Q: Which surface of the target does this binder cover?

A: The target is an iron-only hydrogenase system regulator from Bacteroidota. The 80-residue minibinder pairs its fourth strand with an exposed target strand and extends over neighboring loops and a helix. All structures and outcomes here are computed predictions, untested by experiment.

Q: The target sequence is: MKEIRILGLLIIDRIKEAGQTQRLLTDNAAIIRSRLGFHEVTEATCSRTGVILLQLTGSSDQQDLLEASLRALRGVEVQRMRFEL

The starting binder, our first parent, is: GRVLMIKLASREDLRRAEEIGRELGVRVLAVNEKRNQVFFDIEGSIDEVLEEVERRGPKIVYWLEMFPEDAEELIREARQ

Backbone model:
Amino acid sequence: MKEIRILGLLIIDRIKEAGQTQRLLTDNAAIIRSRLGFHEVTEATCSRTGVILLQLTGSSDQQDLLEASLRALRGVEVQRMRFEL
Amino acid sequence: GRVLMIKLASREDLRRAEEIGRELGVRVLAVNEKRNQVFFDIEGSIDEVLEEVERRGPKIVYWLEMFPEDAEELIREARQ
Repeated sequence: MKEIRILGLLIIDRIKEAGQTQRLLTDNAAIIRSRLGFHEVTEATCSRTGVILLQLTGSSDQQDLLEASLRALRGVEVQRMRFEL
Repeated sequence: GRVLMIKLASREDLRRAEEIGRELGVRVLAVNEKRNQVFFDIEGSIDEVLEEVERRGPKIVYWLEMFPEDAEELIREARQ
């Protein structure tokens, strides 16, 4: 019936690249149930690399569009985790 | 709106993060001193608060942005 979709975002330089990602996430806030971020995921020389997890909601079409938009961003790597209910 | 919860590494970092949020004009919904968590009411983007807290030194362990309804029990626990 339903699926749970979680997107993992790896942001190469979360200070520099945050603007485009932030705008996309803000524009799609209605279908983002939660967003979790960790500040230090790598060695000190890569301290600006960030990981964000998004728990999605809304229709499959809305989620697909957001995911595609995120995958089109430069400096952002996207991985999907999907569970069928 | 949204709720932003930030977990800080220490009680001192928690108090400083709370002060920074208030200086930015962000409403503090709750503070859980036992878990070093502060809960902010966010009208727009969470990034302004996160960036300022990080810039001024408090050590963030992790943060979580939620719909208000998802934060209700966490906030209730914090207020107890």

What does Y62F do to the binder?

A: Y62, on the fourth strand, rests against target L36 and F38. The predicted effect is neutral, so the parent stays. Phenylalanine keeps both contacts, suggesting the hydroxyl is dispensable.

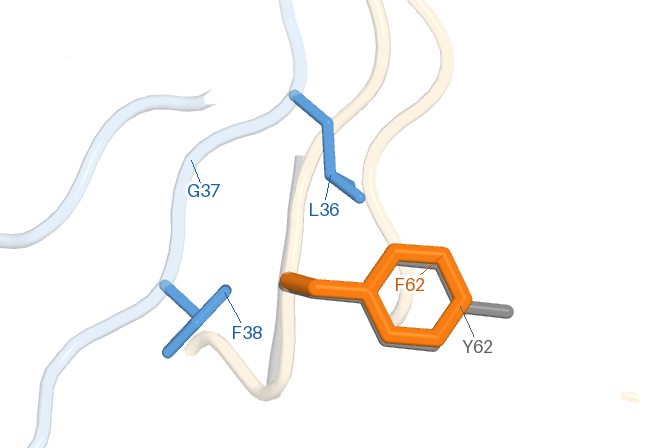
Y62F beside target L36, G37 and F38, with the old side chain gray, the new one orange and target residues blue. Throughout, dashed lines are the polar contacts of just the one model drawn; only those that persist from model to model count as bonds in the text.

Q: What about E65S with D70E?

A: Binder E65 pairs its backbone with target R35 and forms a salt bridge to it; D70, on the third helix, bridges to target R33. Computed binding goes down sharply. The variant cannot be placed reliably, so contacts offer no explanation.

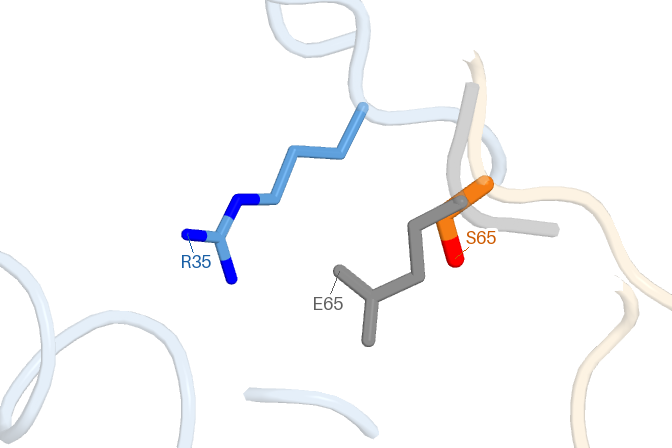
E65S near target R35.

Q: And I60K, W63V and E65Q together?

A: Loop residue I60 touches target H39. W63, on the pairing strand, lies against target R35, L36, G37 and I52 and hydrogen-bonds to G37 and H39, while E65 holds R35. Predicted affinity falls. The binding geometry is uncertain, and no single mutation can be blamed.

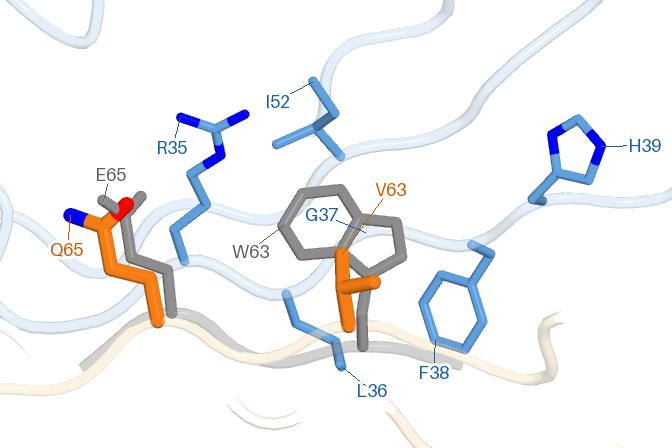
W63V and E65Q with target R35 through H39 and I52.

Q: What does E65Q do alone?

A: It removes the charge facing target R35. Computed binding is essentially unchanged. Glutamine preserves the backbone pairing and hydrogen-bonds to R35, so that salt bridge appears optional.

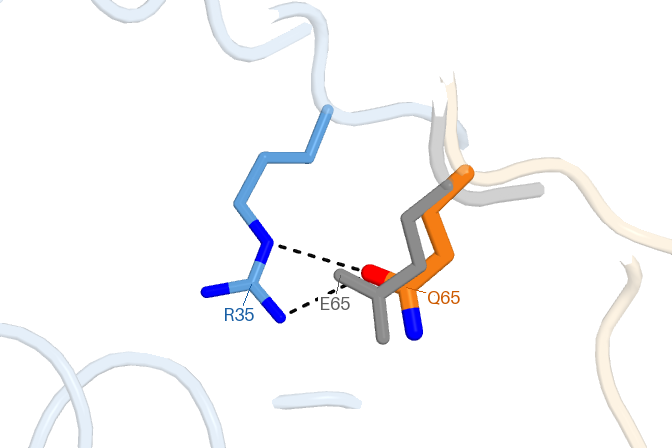
E65Q beside target R35.

Q: How does W63Y fare?

A: The tryptophan spans target R35 to G37 and reaches H39 and I52. Predicted affinity rises greatly, and this variant becomes the parent. Tyrosine keeps the G37 backbone bond and adds a hydrogen bond to R35, which may outweigh its reduced packing. Elsewhere, binder S45 switches from target Q22 to T26, binder E51 picks up Q22, and E65 loses its salt bridge.

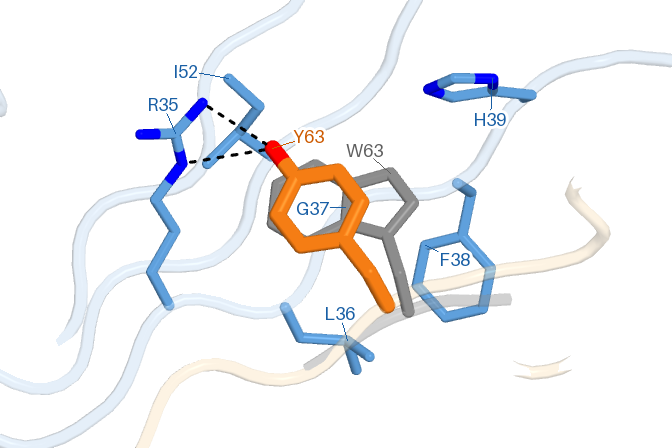
W63Y against target R35 through H39 and I52.

Q: What happens with R2K, F67M and D70V?

A: R2, on the first strand, hydrogen-bonds to the backbone of target A29 and I32; loop residue F67 and D70 both engage target R33. The predicted effect is strongly negative. Lysine reaches only I32, methionine still touches R33, and valine makes no lasting contact. The lost polar interactions are plausible causes.

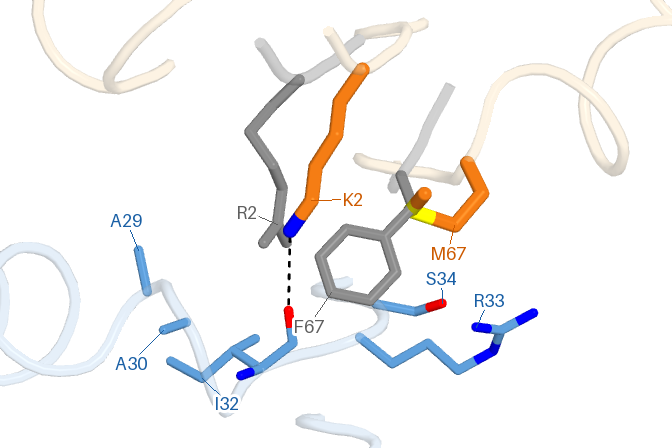
R2K and F67M near target A29, I32 and R33.

Q: And R2N, K59A and E65Y?

A: R2 holds those same backbone groups, loop residue K59 has no stable partner, and E65 pairs with target R35. The combination is computed to be unfavorable. Tyrosine adds packing against R35, but neither asparagine nor alanine engages the target. Losing the arginine's reach may cost more than the packing returns.

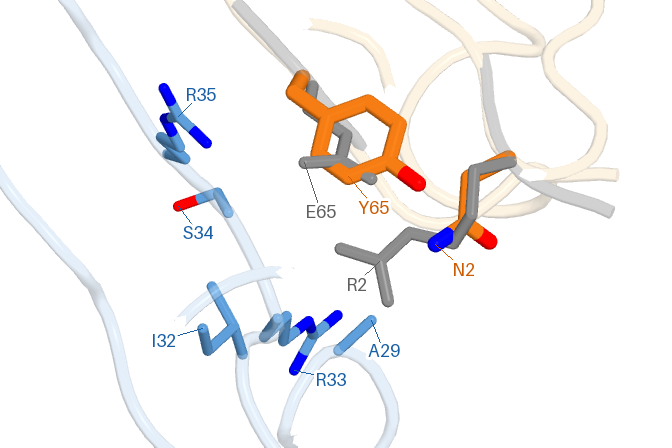
E65Y and R2N with target A29, I32 and R35.

Q: What about I46V with E65D?

A: I46, on the second helix, leans on target R35, the backbone partner of E65. Predicted affinity holds steady. Valine loses R35 and binder S45 loses target T26, while aspartate keeps the pairing and lies against R35, perhaps compensating.

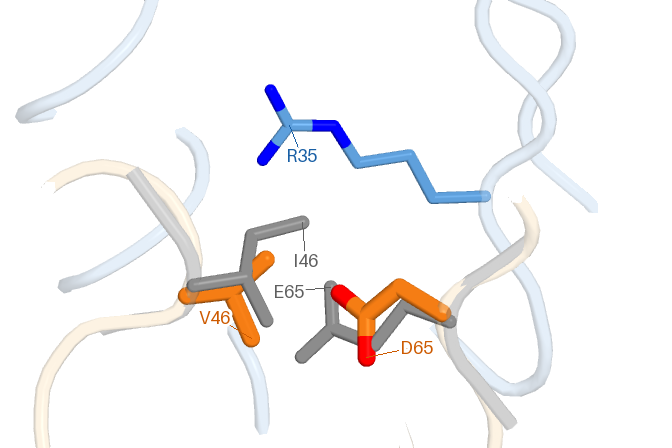
E65D and I46V around target R35.

Q: What comes of A9L and E51N?

A: A9 sits in a loop without a regular partner, and E51, on the second helix, hydrogen-bonds to target Q22. Computed binding goes up substantially, making this the parent. Leucine meets target T42 and E43, asparagine retains Q22, and binder K59 now bonds to the backbone of T42 and E43. Securing that target loop probably helps, though neither mutation is isolated.

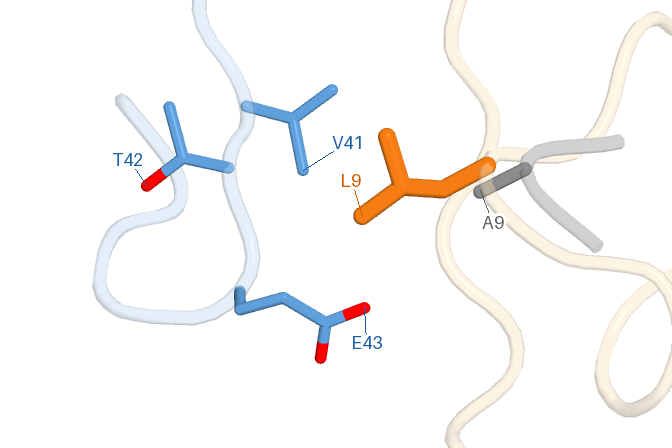
A9L beside target V41, T42 and E43.

Q: How about S45L with L64W?

A: Loop residue S45 hydrogen-bonds to target T26, and L64, on the pairing strand, touches target L36. The predicted effect is negative. Tryptophan keeps L36 and bonds to target S34, but leucine loses T26. Either that loss or the added bulk could be responsible.

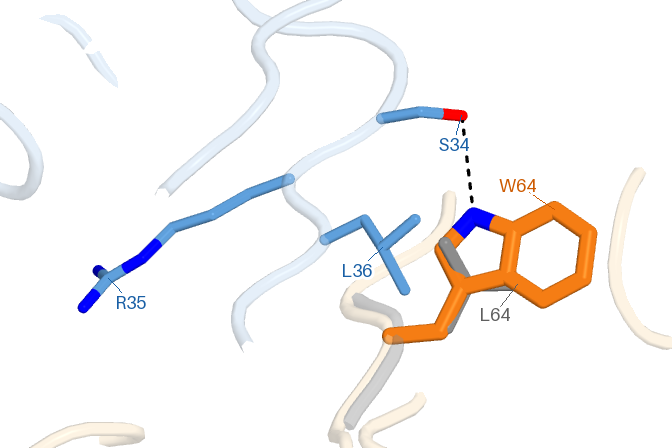
L64W near target S34, R35 and L36.

Q: And E54K with D70Y?

A: Both acids form salt bridges: E54, on the second helix, with target R14, and D70 with target R33. Predicted affinity falls steeply. Lysine puts a positive charge near R14, tyrosine merely rests against R33, and binder L9 loses its loop contacts. Giving up both bridges while adding repulsion is the likely problem.

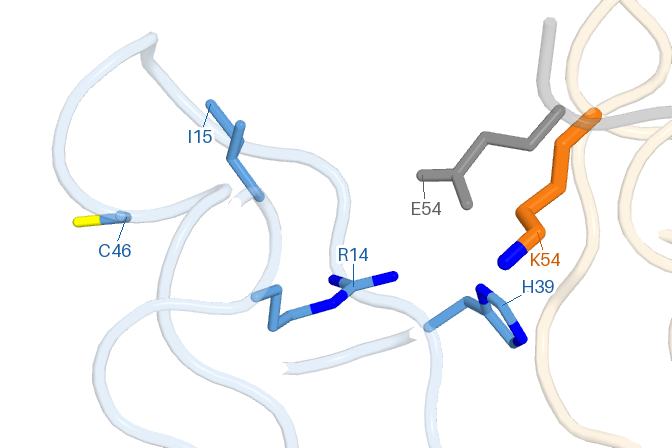
E54K with target R14, I15, H39 and C46.

Q: What does E33P do?

A: Binder E33 lies in a loop with no persistent target contact. Computed binding stays level. Proline makes none either, consistent with a position outside the interface.

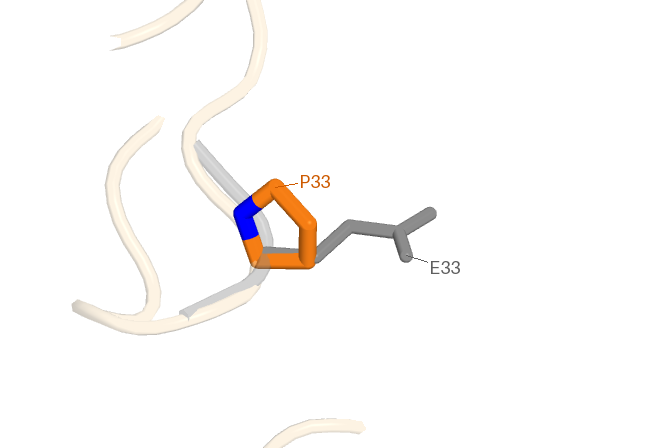
E33P, with no target residue close enough to show.

Q: What about Y62F on this parent?

A: Here Y62 touches only target L36. The mutation is again computed to be neutral. Phenylalanine also reaches target F38, but that evidently adds little, and tyrosine stays.

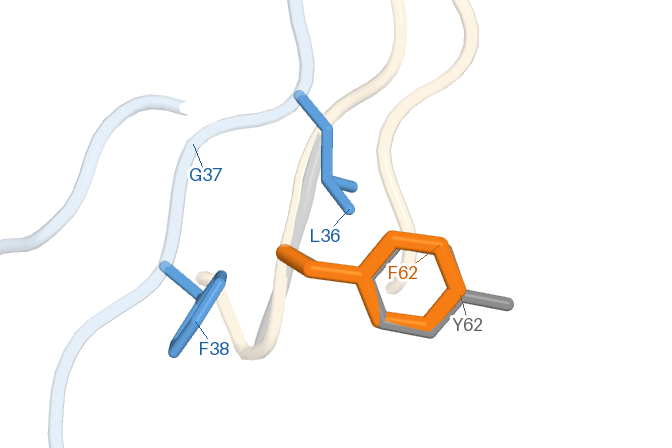
Y62F alongside target L36, G37 and F38.

Q: And Y63Q?

A: Y63 hydrogen-bonds to and lies against target R35 and G37. Computed binding goes down. Glutamine keeps the G37 contacts but loses R35, suggesting that the ring and hydroxyl contribute by engaging that arginine.

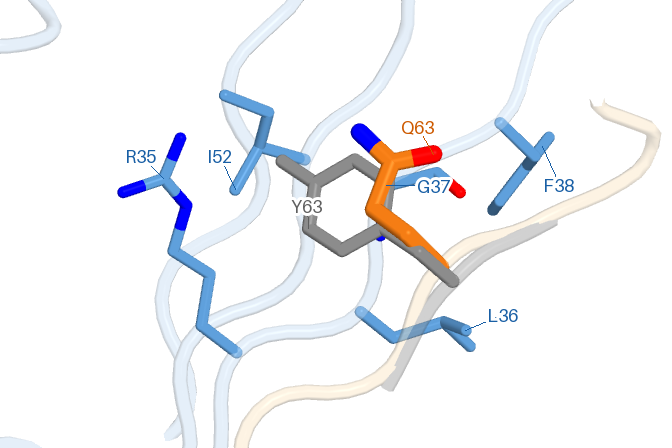
Y63Q with target R35 through F38 and I52.

Q: How do L9F, N51W and V61L fare?

A: L9 touches target T42 and E43, N51 bonds to target Q22, and V61, on the fourth strand, meets target V41. The variant is computed to be highly unfavorable. Neither aromatic finds a steady partner, L61 only grazes target F38 and H39, and binder K59 lets go of the loop. The larger side chains may fit poorly, though their effects cannot be separated.

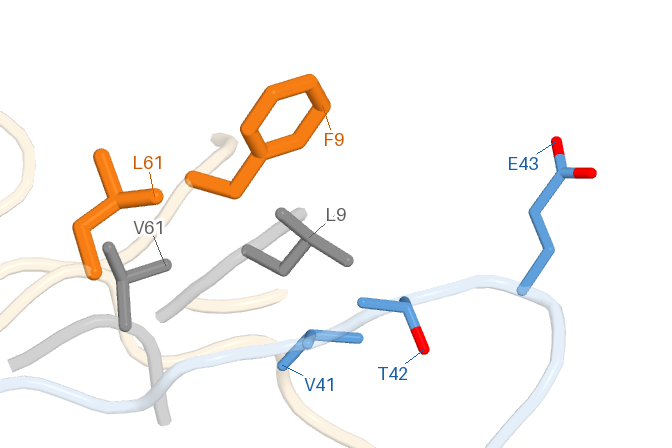
V61L and L9F near target V41, T42 and E43.

Q: What about Y63W with L64P?

A: Y63 holds target R35 and G37, and L64 touches target L36. Computed binding goes far down. Tryptophan regains broader packing without the R35 hydrogen bond, and proline still touches L36. This reverses an earlier predicted gain, and proline, lacking a backbone NH, may also disturb the strand.

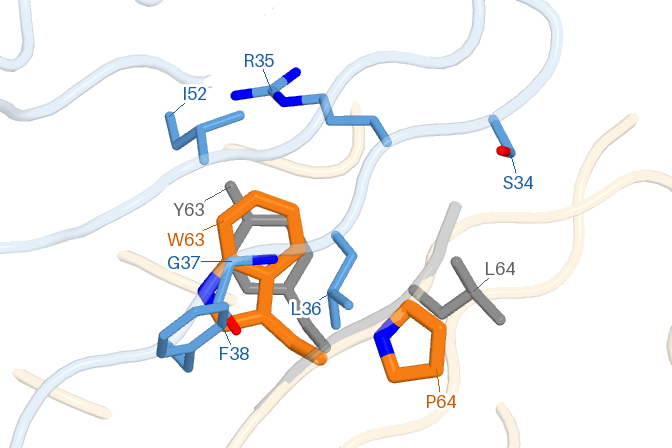
Y63W and L64P against target S34 through F38 and I52.

Q: And I46V, N51D and E65D?

A: I46 and E65 contact target R35, while N51 bonds to target Q22. Predicted affinity is about the same. Both aspartates preserve the existing hydrogen bonds. Valine loses R35 and binder S45 loses target T26, possibly offset by new contacts from binder F67 to target R33 and T57.

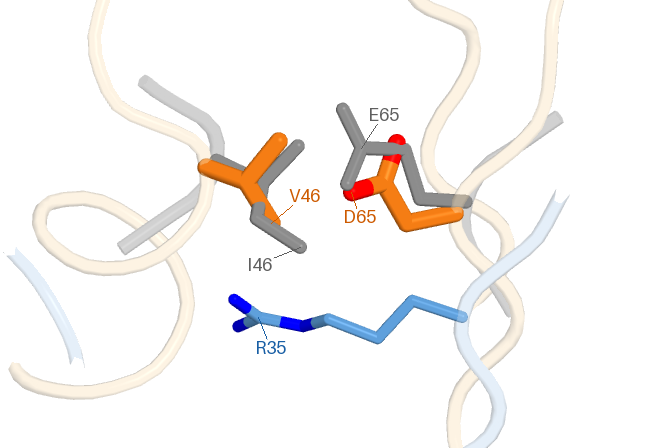
E65D and I46V beside target R35.

Q: What does D47E do?

A: D47, on the second helix, touches target Q22 and forms a salt bridge with target R35. The predicted effect is negative. Glutamate keeps both, but binder N51 loses its Q22 bond and S45 its packing against target T26. The extra methylene may nudge these neighbors out of position.

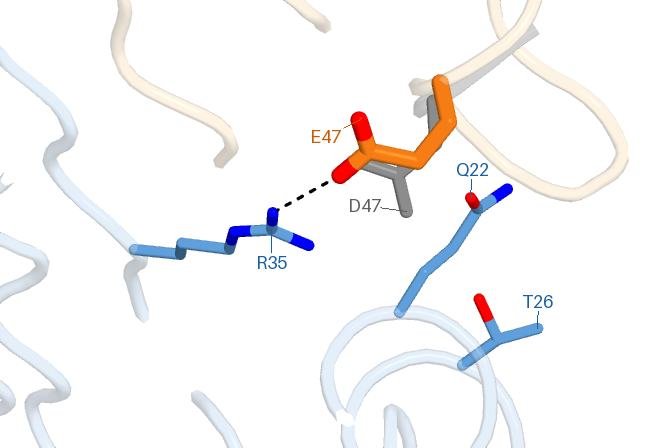
D47E among target Q22, T26 and R35.

Q: What about K59R, E65S and F67L?

A: K59 touches target V41 and bonds to the backbone of T42 and E43; E65 pairs with target R35, and F67 rests on target R33. Predicted affinity rises, and this variant becomes the parent. Arginine keeps V41 and trades the backbone bonds for a salt bridge with E43. Serine and leucine preserve their positions' contacts, and binder R2 gains a bond to the R33 backbone. The new bridge may help, but the credit belongs to the set.

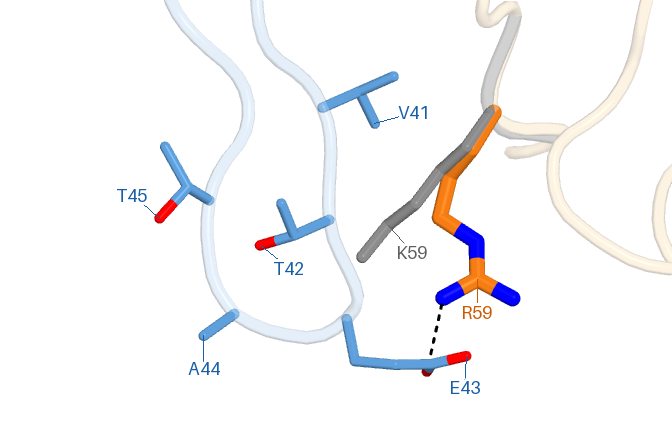
K59R beside target V41 through T45.

Q: Which design is best overall?

A: That last variant, carrying A9L, E51N, K59R, W63Y, E65S and F67L. Its predicted binding is far better than the starting binder's, and its interface is modelled with confidence.

Its sequence is: GRVLMIKLLSREDLRRAEEIGRELGVRVLAVNEKRNQVFFDIEGSIDEVLNEVERRGPRIVYYLSMLPEDAEELIREARQ

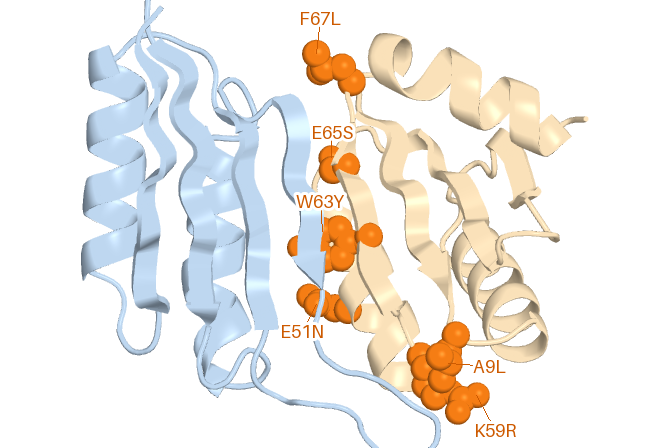
The final complex, with the target pale blue, the binder pale orange and side chains that differ from the start as orange spheres.

Q: So what does this target want from a binder?

A: The predictions favor a strand whose positions 63 and 65 pair with the backbone of target G37 and R35. Tyrosine is the best residue tried at 63, probably because it both packs against and hydrogen-bonds to R35. Position 65 accepts several side chains, while tyrosine or phenylalanine at 62 and leucine at 64 cover the hydrophobic target residues L36 and F38.

Around that strand, they favor complementary charges: binder D47, E54 and D70 face target R35, R14 and R33, and binder R59 faces target E43. Moderately sized hydrophobic residues at 9 and 61 meet the target loop from V41 to E43. Small polar residues at 45 and 51 suit the target helix, and arginine at 2 reaches exposed target backbone.

The predictions argue against lengthening D47 or replacing Y63 with glutamine or tryptophan. Less certainly, since these mutations come in groups, they also discourage shortening R2, removing the acids at 54 and 70, putting proline in the pairing strand, and placing bulky aromatics at 9, 51 or 64.